# Swapping residues in a nanobody against an Mrr domain protein

The target is a restriction endonuclease type IV Mrr domain-containing protein from Candidatus Bathyarchaeota archaeon.

Target sequence: MTERLVDLAMEYFRRMGFKVESNVSLEGTSGSTHSFDFIVKKESEVHPVWVKDWRRTAGINVVISLDRAASDVGLSEPILISNKFSEHAKSYAKRRKILLLTKKNLIL

Starting nanobody (numbered sequentially, not by an antibody scheme): QLQLVESGGGLVQPGGSLRLSCEASGFTVSDHFSYWYRQAPGKQRELVAFITSEDIIYYADSVKGRFTISRDNAKNTVYLQMNSLRPEDTAIYYCVTLIKRGSDQENYWGKGTPVTVSS

In silico complex, binder last:
């Protein structure tokens, strides 16, 4: 009942048929190292994943940061998981093909 | 004492093939996340392909259908088979392994093997 958001996310991805690699760090073209909670793959699609288990609403800045981190390592269509997203975050994510998932999405 | 040694690079004409090898010592390659990067003169490094310990395989769009990453656990070696080579594939190719040590992670880089695709 009180599982961590990151554990719910792993269970969700496995239940949906993804292969999951946890806790991955990749060096980007900028020379910066970027860490992801997961790299997930189903069929031909590979997605880097951040999990932000925040009480506060996740705003546009974290979505932009994920977009930049994924791009720097050459990956696309990243996934951001948090408890609640602002309307600006949702709008940016839709435009940039970033999937936003909430705890409700992971358990339903 | 951890080492990654790339080999198999060279000069090849467009449309040709090369197989790069990355022999690891000091650790078991199949237990870790392995990947290939390349860097062309005057350009930034770019990810080419990776294979994870969970057998997740990824290819950059620029090489899909032409390159294949694999490993041979008996030889502790990661390979990059490169077919239908183009001049744009000219770069130094680096083998990289992400190794976990306790709570830390480190990327270990090979010295690189040069590949030139030219008439």
């Amino acid at each position: 009942m009180t599982e961590r958001l990151v554990d719910l996310a792993m269970e969700y991805f496995r239940r949906m048929g993804f292969k999951v690699e946890s806790n991955v760090s990749l060096e980007g073209t900028s020379g910066s190292t970027h860490s992801f909670d997961f790299i997930v793959k189903k069929e031909s699609e590979v997605h880097p994943v951040w999990v932000k288990d925040w009480r506060r609403t996740a705003g546009i800045n974290v979505v932009i940061s994920l977009d930049r981190a994924a791009s720097d390592v050459g990956l696309s269509e990243p996934i951001l998981i948090s408890n609640k997203f602002s309307e600006h975050a949702k709008s940016y994510a839709k435009r940039r093909k970033i999937l936003l998932l909430t705890k409700k999405n992971l358990i339903l | 004492q951890l080492q990654l040694v790339e080999s198999g690079g060279g000069l090849v004409q467009p449309g040709g093939s090369l197989r790069l090898s990355c022999e690891a010592s000091g650790f078991t390659v199949s237990d870790h996340f392995s990947y290939w990067y390349r860097q062309a003169p005057g350009k930034q490094r770019e990810l080419v392909a990776f294979i994870t310990s969970e057998d997740i395989i990824y290819y950059a769009d620029s090489v899909k259908g032409r390159f294949t990453i694999s490993r041979d656990n008996a030889k502790n070696t990661v390979y990059l088979q490169m077919n239908s080579l183009r001049p744009e594939d000219t770069a130094i190719y680096y083998c990289v392994t992400l190794i976990k040590r306790g709570s830390d992670q480190e990327n270990y880089w090979g010295k690189g093997t040069p590949v030139t695709v030219s008439s």

All structures and binding effects here are computed predictions that would still need experimental confirmation.

## Design 1: T52Y + K100T

Where T52Y + K100T is made, predicted affinity falls sharply. Binder T52 in CDR2 sits against target E21 and hydrogen-bonds to it, while binder K100 only grazes target S22 and N23. The variant has no reliable pose, but tyrosine may be too bulky for threonine's spot. The starting nanobody remains the current lead.

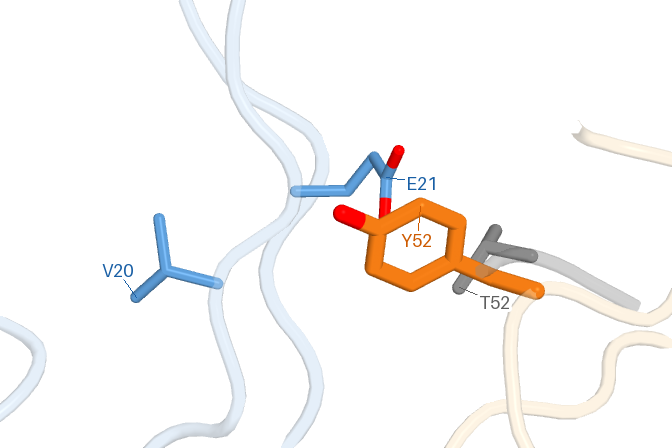
T52Y laid onto the earlier pose near target V20 and E21, with the old side chain gray, the new one orange and target residues blue. The close-ups each come from a single predicted structure, whose polar contacts are dashed; the text follows the consensus of the predictions, so the two can differ.

## Design 2: F50Y + Y58F

For F50Y + Y58F, the computed verdict is strongly destabilizing for binding. In the lead's CDR2, F50 touches target I39, while Y58 lies against target V46 and L75 and hydrogen-bonds to the G74 backbone. The variant cannot be placed confidently. One swap adds a hydroxyl beside a greasy surface and the other removes a bonding hydroxyl, so either could be responsible.

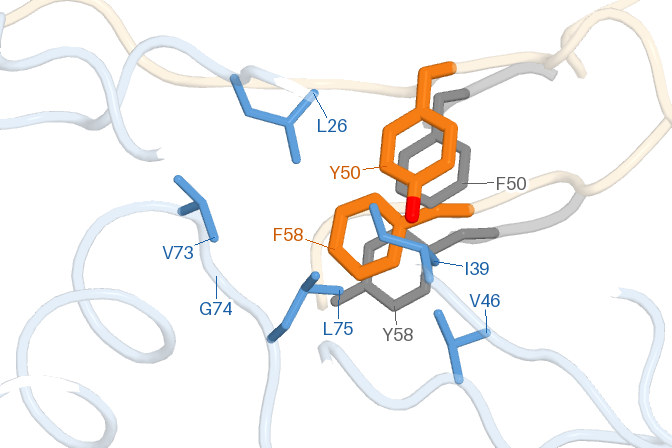
F50Y + Y58F with target L26, I39, V46, G74 and L75.

## Design 3: T52Y + I56V

As for T52Y + I56V, the binder is predicted to bind far worse, with no dependable pose. Binder I56 nestles among target K19, V20, E21 and K41, and valine would fill less of that space. However, T52Y also appears in design 1 and might account for the loss by itself.

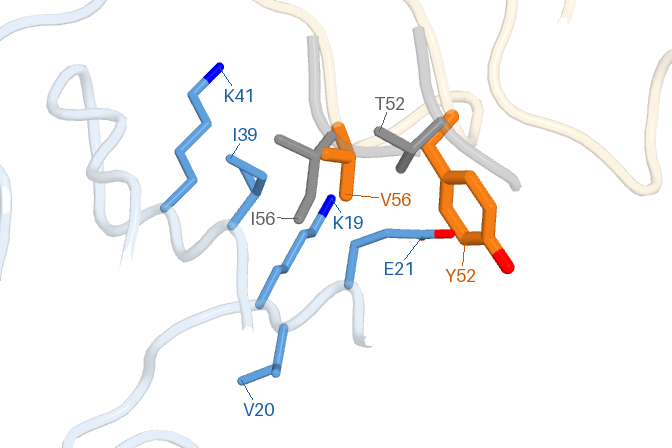
T52Y + I56V laid onto the earlier pose near target K19, V20, E21 and K41.

## Design 4: D55W + Q105H

The modelled effect of D55W + Q105H, judged against the current lead, is reduced binding. Binder D55 only brushes target K19, but Q105 in CDR3 hydrogen-bonds to the backbones and side chains of target N23 and S25. The new contacts are uncertain. Histidine may not reproduce glutamine's bonding, or tryptophan may be hard to accommodate.

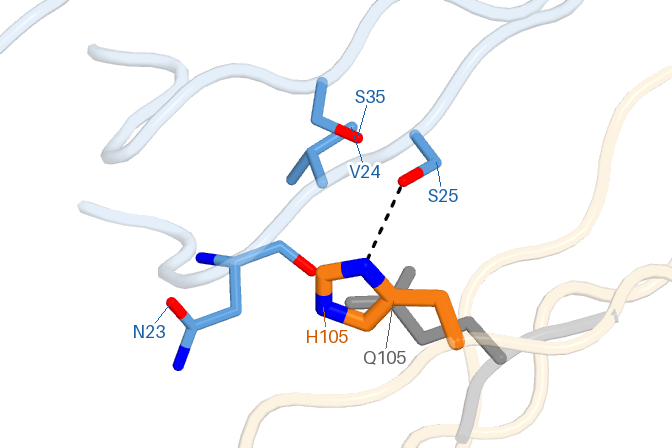
Q105H with target N23, V24 and S25.

## Design 5: F33Y + F50E

For the F33Y + F50E variant, binding is expected to deteriorate badly. The lead's F33, in CDR1, rests on target V24 and L26, and its F50 on target I39. No trustworthy pose emerges. Burying glutamate's charge against this hydrophobic patch is a plausible cost, though F33Y may contribute.

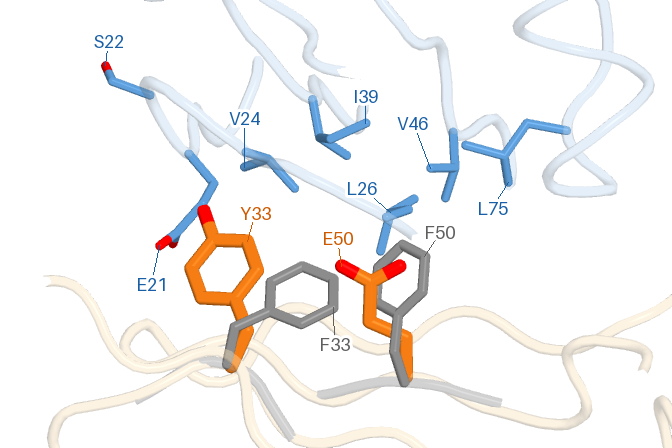
F33Y + F50E laid onto the earlier pose near target V24, L26 and I39.

## Design 6: S53N + Y58S

S53N + Y58S is predicted to weaken binding greatly, leaving the pose unresolved. Binder S53 hydrogen-bonds to target E21, a geometry that the longer asparagine might miss. Serine at binder position 58 lacks both the ring that covers target V46 and L75 and, probably, the reach to G74.

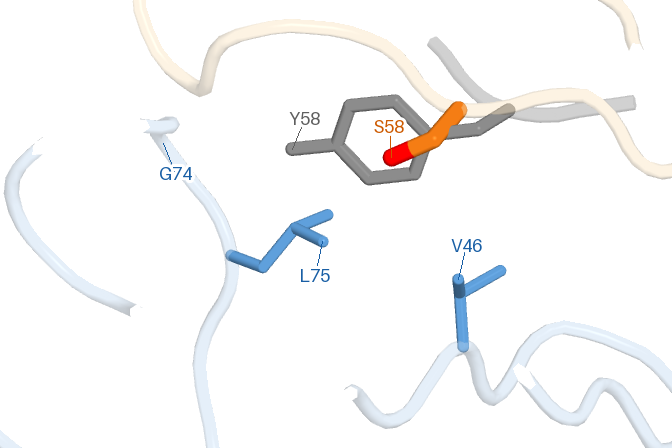
Y58S with target V46, G74 and L75.

## Design 7: L98Q + N107L

With L98Q + N107L, predicted affinity climbs sharply. In CDR3, Q98 keeps leucine's contact with target V24 and S25 and adds hydrogen bonds to the target backbone at N23 and S25. Binder L107 settles against target S25, which asparagine hardly reached.

Elsewhere, binder F33 loses target L26, binder F50 loses target I39, and binder E54 comes near the like-charged target E21. The new bonding and packing apparently outweigh those costs, though neither swap is tested alone. This becomes the current lead.

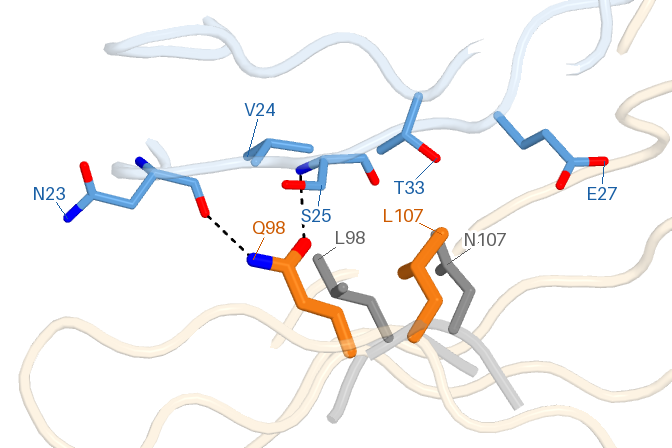
L98Q + N107L with target N23, V24, S25 and E27.

## Design 8: Q98L + Q105R

The computed verdict on Q98L + Q105R is roughly neutral for binding. Binder L98 still touches target V24 and S25 but gives up the backbone bonds. Binder R105 stays against target N23 without glutamine's bond to S25. The contacts don't explain the tie, which cautions against crediting Q98 alone for design 7. The lead is unchanged.

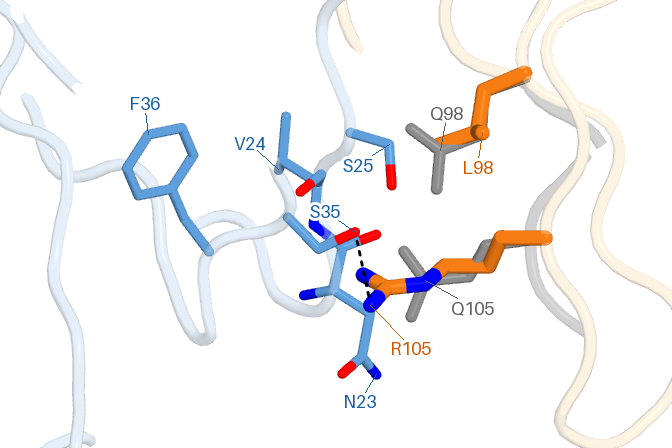
Q98L + Q105R with target N23, V24 and S25.

## Design 9: I56R + Y58W

With I56R + Y58W, the binder ends up with far worse predicted binding and no clear pose. The lead's I56 contacts target K19, V20, I39 and K41, so arginine would bring positive charge close to lysines. Tryptophan at binder position 58 is still aromatic, but it is larger and lacks the hydroxyl suited to target G74.

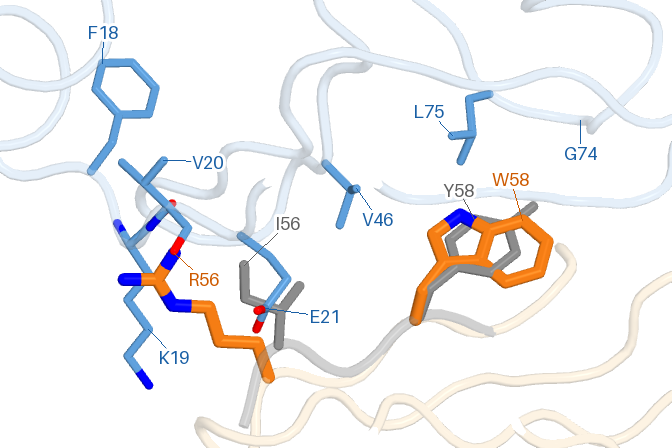
I56R + Y58W laid onto the earlier pose near target K19, V20, V46, G74 and L75.

## Design 10: Q98M + Q105R

Against the current lead, Q98M + Q105R reduces modelled binding. Binder M98 touches target V24 and S25 without glutamine's backbone bonds, while binder R105 trades a bond to target S25 for bonds to N23. Only position 98 differs from design 8, so methionine seems a poorer fit here than leucine, perhaps because it is more flexible.

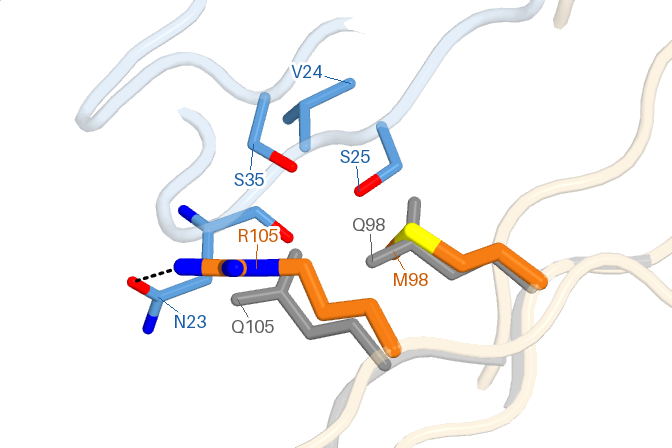
Q98M + Q105R with target N23, V24 and S25.

## Design 11: F50Q + I56Y

For F50Q + I56Y, predicted binding deteriorates severely, and the variant cannot be positioned reliably. In the current lead, F50 leans on target L26, and glutamine would be a polar substitute for that greasy contact. Tyrosine may also overfill the space binder I56 occupies between target K19, V20, I39 and K41.

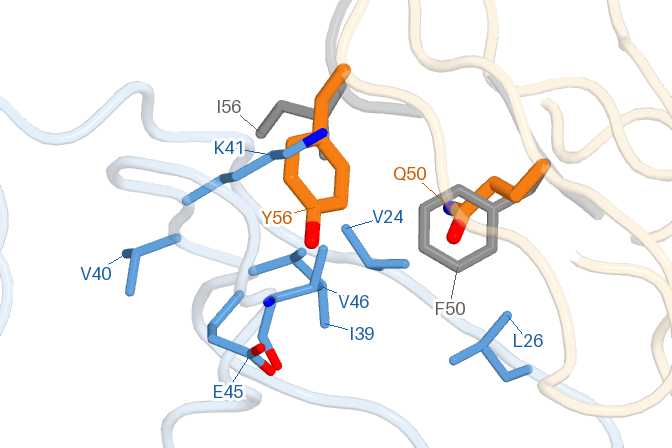
F50Q + I56Y laid onto the earlier pose near target L26, I39, K41 and V46.

## Design 12: S30R + E106R

S30R + E106R is predicted to strengthen binding. Neither binder position, in CDR1 and CDR3 respectively, keeps a consistent target contact before or after, so direct contacts don't explain the gain. The added positive charge might act at longer range, or the loops might shift. Both swaps join the current lead.

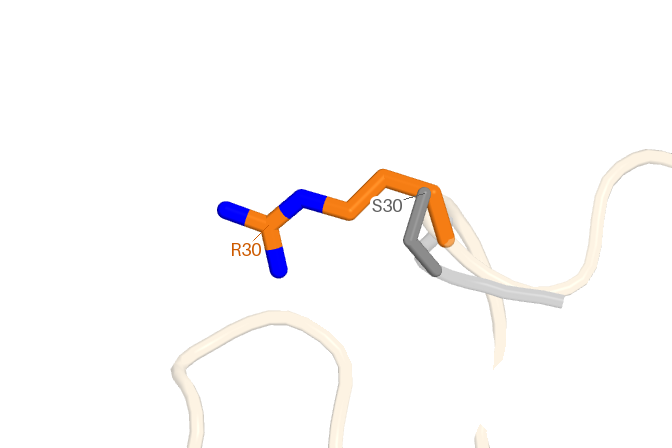
S30R, with no target residue close enough to draw.

## Design 13: F33S + Y35N

Where F33S + Y35N is made, computed affinity rises. In CDR1, F33 lay against target E21 and V24, while Y35 touched target L26 and bonded to the S25 backbone. The smaller S33 and N35 merely skim target E21 and L26, respectively.

Meanwhile, binder E54 shifts its packing from target E21 to V20, and binder D55 gains a backbone hydrogen bond to target K19. Removing bulk may let CDR2 seat better. This is the new current lead.

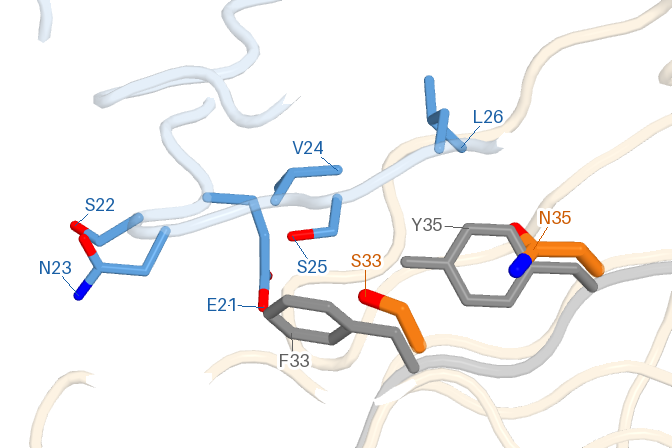
F33S + Y35N with target E21, V24, S25 and L26.

## Design 14: T52Y + K100Q

T52Y + K100Q comes out as strongly destabilizing for predicted binding, without a credible pose. The lead's K100 now forms a salt bridge with target E21, bonds to the S22 backbone and touches N23. Neutral glutamine cannot keep that bridge, and tyrosine may disrupt binder T52's hold on the same glutamate.

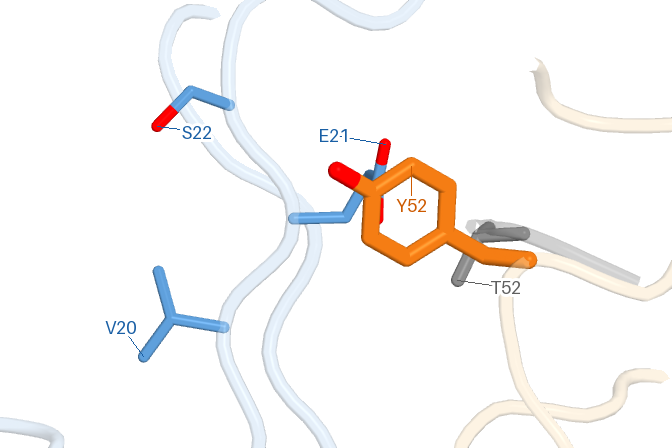
T52Y laid onto the earlier pose near target V20, E21 and S22.

## Design 15: Q98L + Q105P

As for Q98L + Q105P, expected binding is far worse, and the pose is uncertain. Neither replacement can supply the glutamines' side-chain hydrogen bonds to target N23 and S25. Since Q98L is tolerated alongside arginine in design 8, proline distorting CDR3 is a reasonable suspicion, although the lead has changed since then.

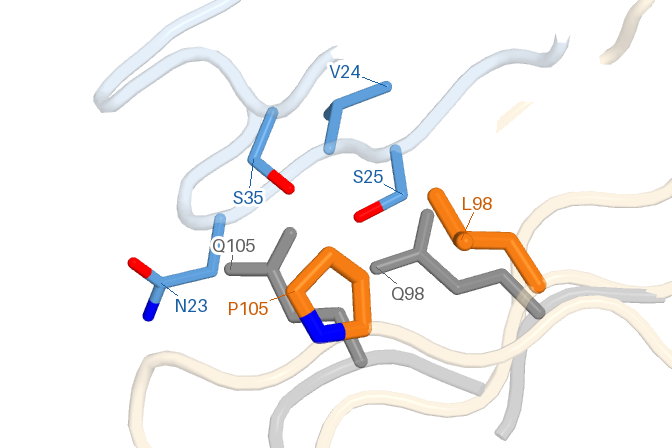
Q98L + Q105P laid onto the earlier pose near target N23, V24 and S25.

## Design 16: E54F + Q98M

The predicted effect of E54F + Q98M is a large reduction in binding. Binder E54 touches target V20 and bonds through its backbone to target E21. With no reliable pose, the cause is open: phenylalanine could disturb this CDR2 turn, while methionine cannot make binder Q98's bonds to the target backbone.

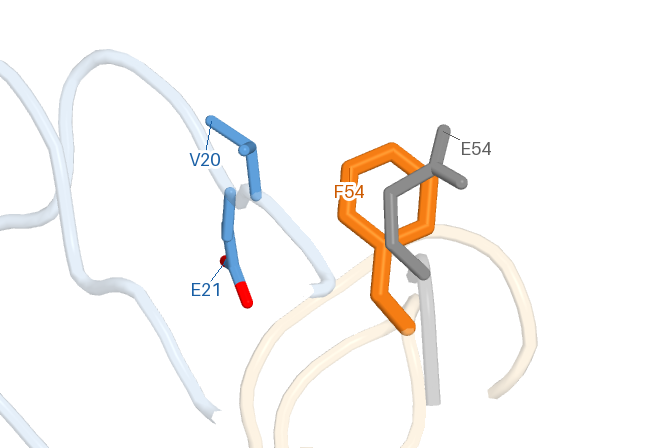
E54F with target V20 and E21.

## Design 17: F50M + Y58N

For the F50M + Y58N variant, modelled binding deteriorates. Binder M50 keeps target L26 but loses I39, and binder N58 keeps target V46 but loses L75 and the G74 bond. Binder D55's bond to target K19 also disappears. The aromatic rings seem to cover this surface better, and the lead stands.

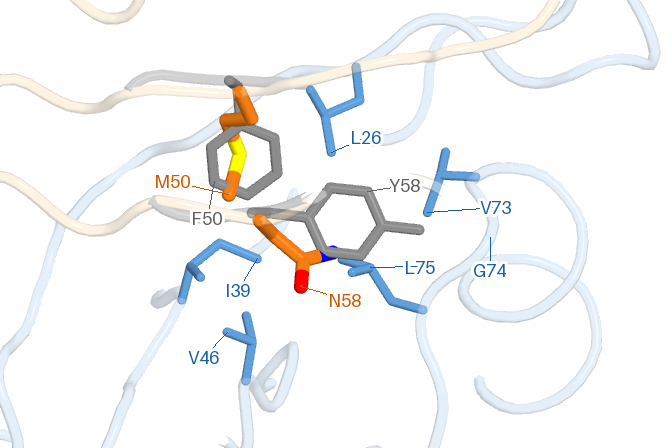
F50M + Y58N with target L26, I39, V46, G74 and L75.

## What this target wants from a binder

The best overall is design 13, carrying S30R + F33S + Y35N + L98Q + E106R + N107L. It has a confidently modelled interface and is predicted to bind far better than the start.

Final sequence: QLQLVESGGGLVQPGGSLRLSCEASGFTVRDHSSNWYRQAPGKQRELVAFITSEDIIYYADSVKGRFTISRDNAKNTVYLQMNSLRPEDTAIYYCVTQIKRGSDQRLYWGKGTPVTVSS

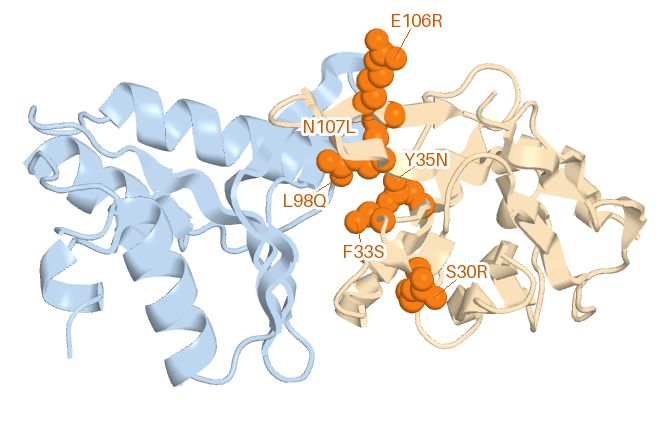
The final complex, with the target pale blue, the binder pale orange and side chains that differ from the start as orange spheres.

The predictions favor a binder that follows the target's K19 to E27 stretch with hydrogen bonds and covers the neighboring hydrophobic patch. In CDR2, that means F50 on target L26 and I39, a branched aliphatic I56 among target V20, I39 and K41, and Y58 with its ring on target V46 and L75 and its hydroxyl toward G74. Target E21 is best served by the binder's small hydroxyl-bearing T52 and S53 and its positive K100.

Along target N23 to L26, the favored CDR3 combines the amides of Q98 and Q105 with a hydrophobic L107, though L98 with R105 does about as well in an earlier lead. Framework Y37, R45 and W109 meet target E27 but are never varied. The models also prefer the small polar pair at binder positions 33 and 35 and the arginine pair at 30 and 106.

Because the swaps come in pairs, individual blame is tentative. Still, the predictions argue against tyrosine at binder position 52, polar replacements at 50, proline at 105, methionine at 98, and replacing I56 or Y58.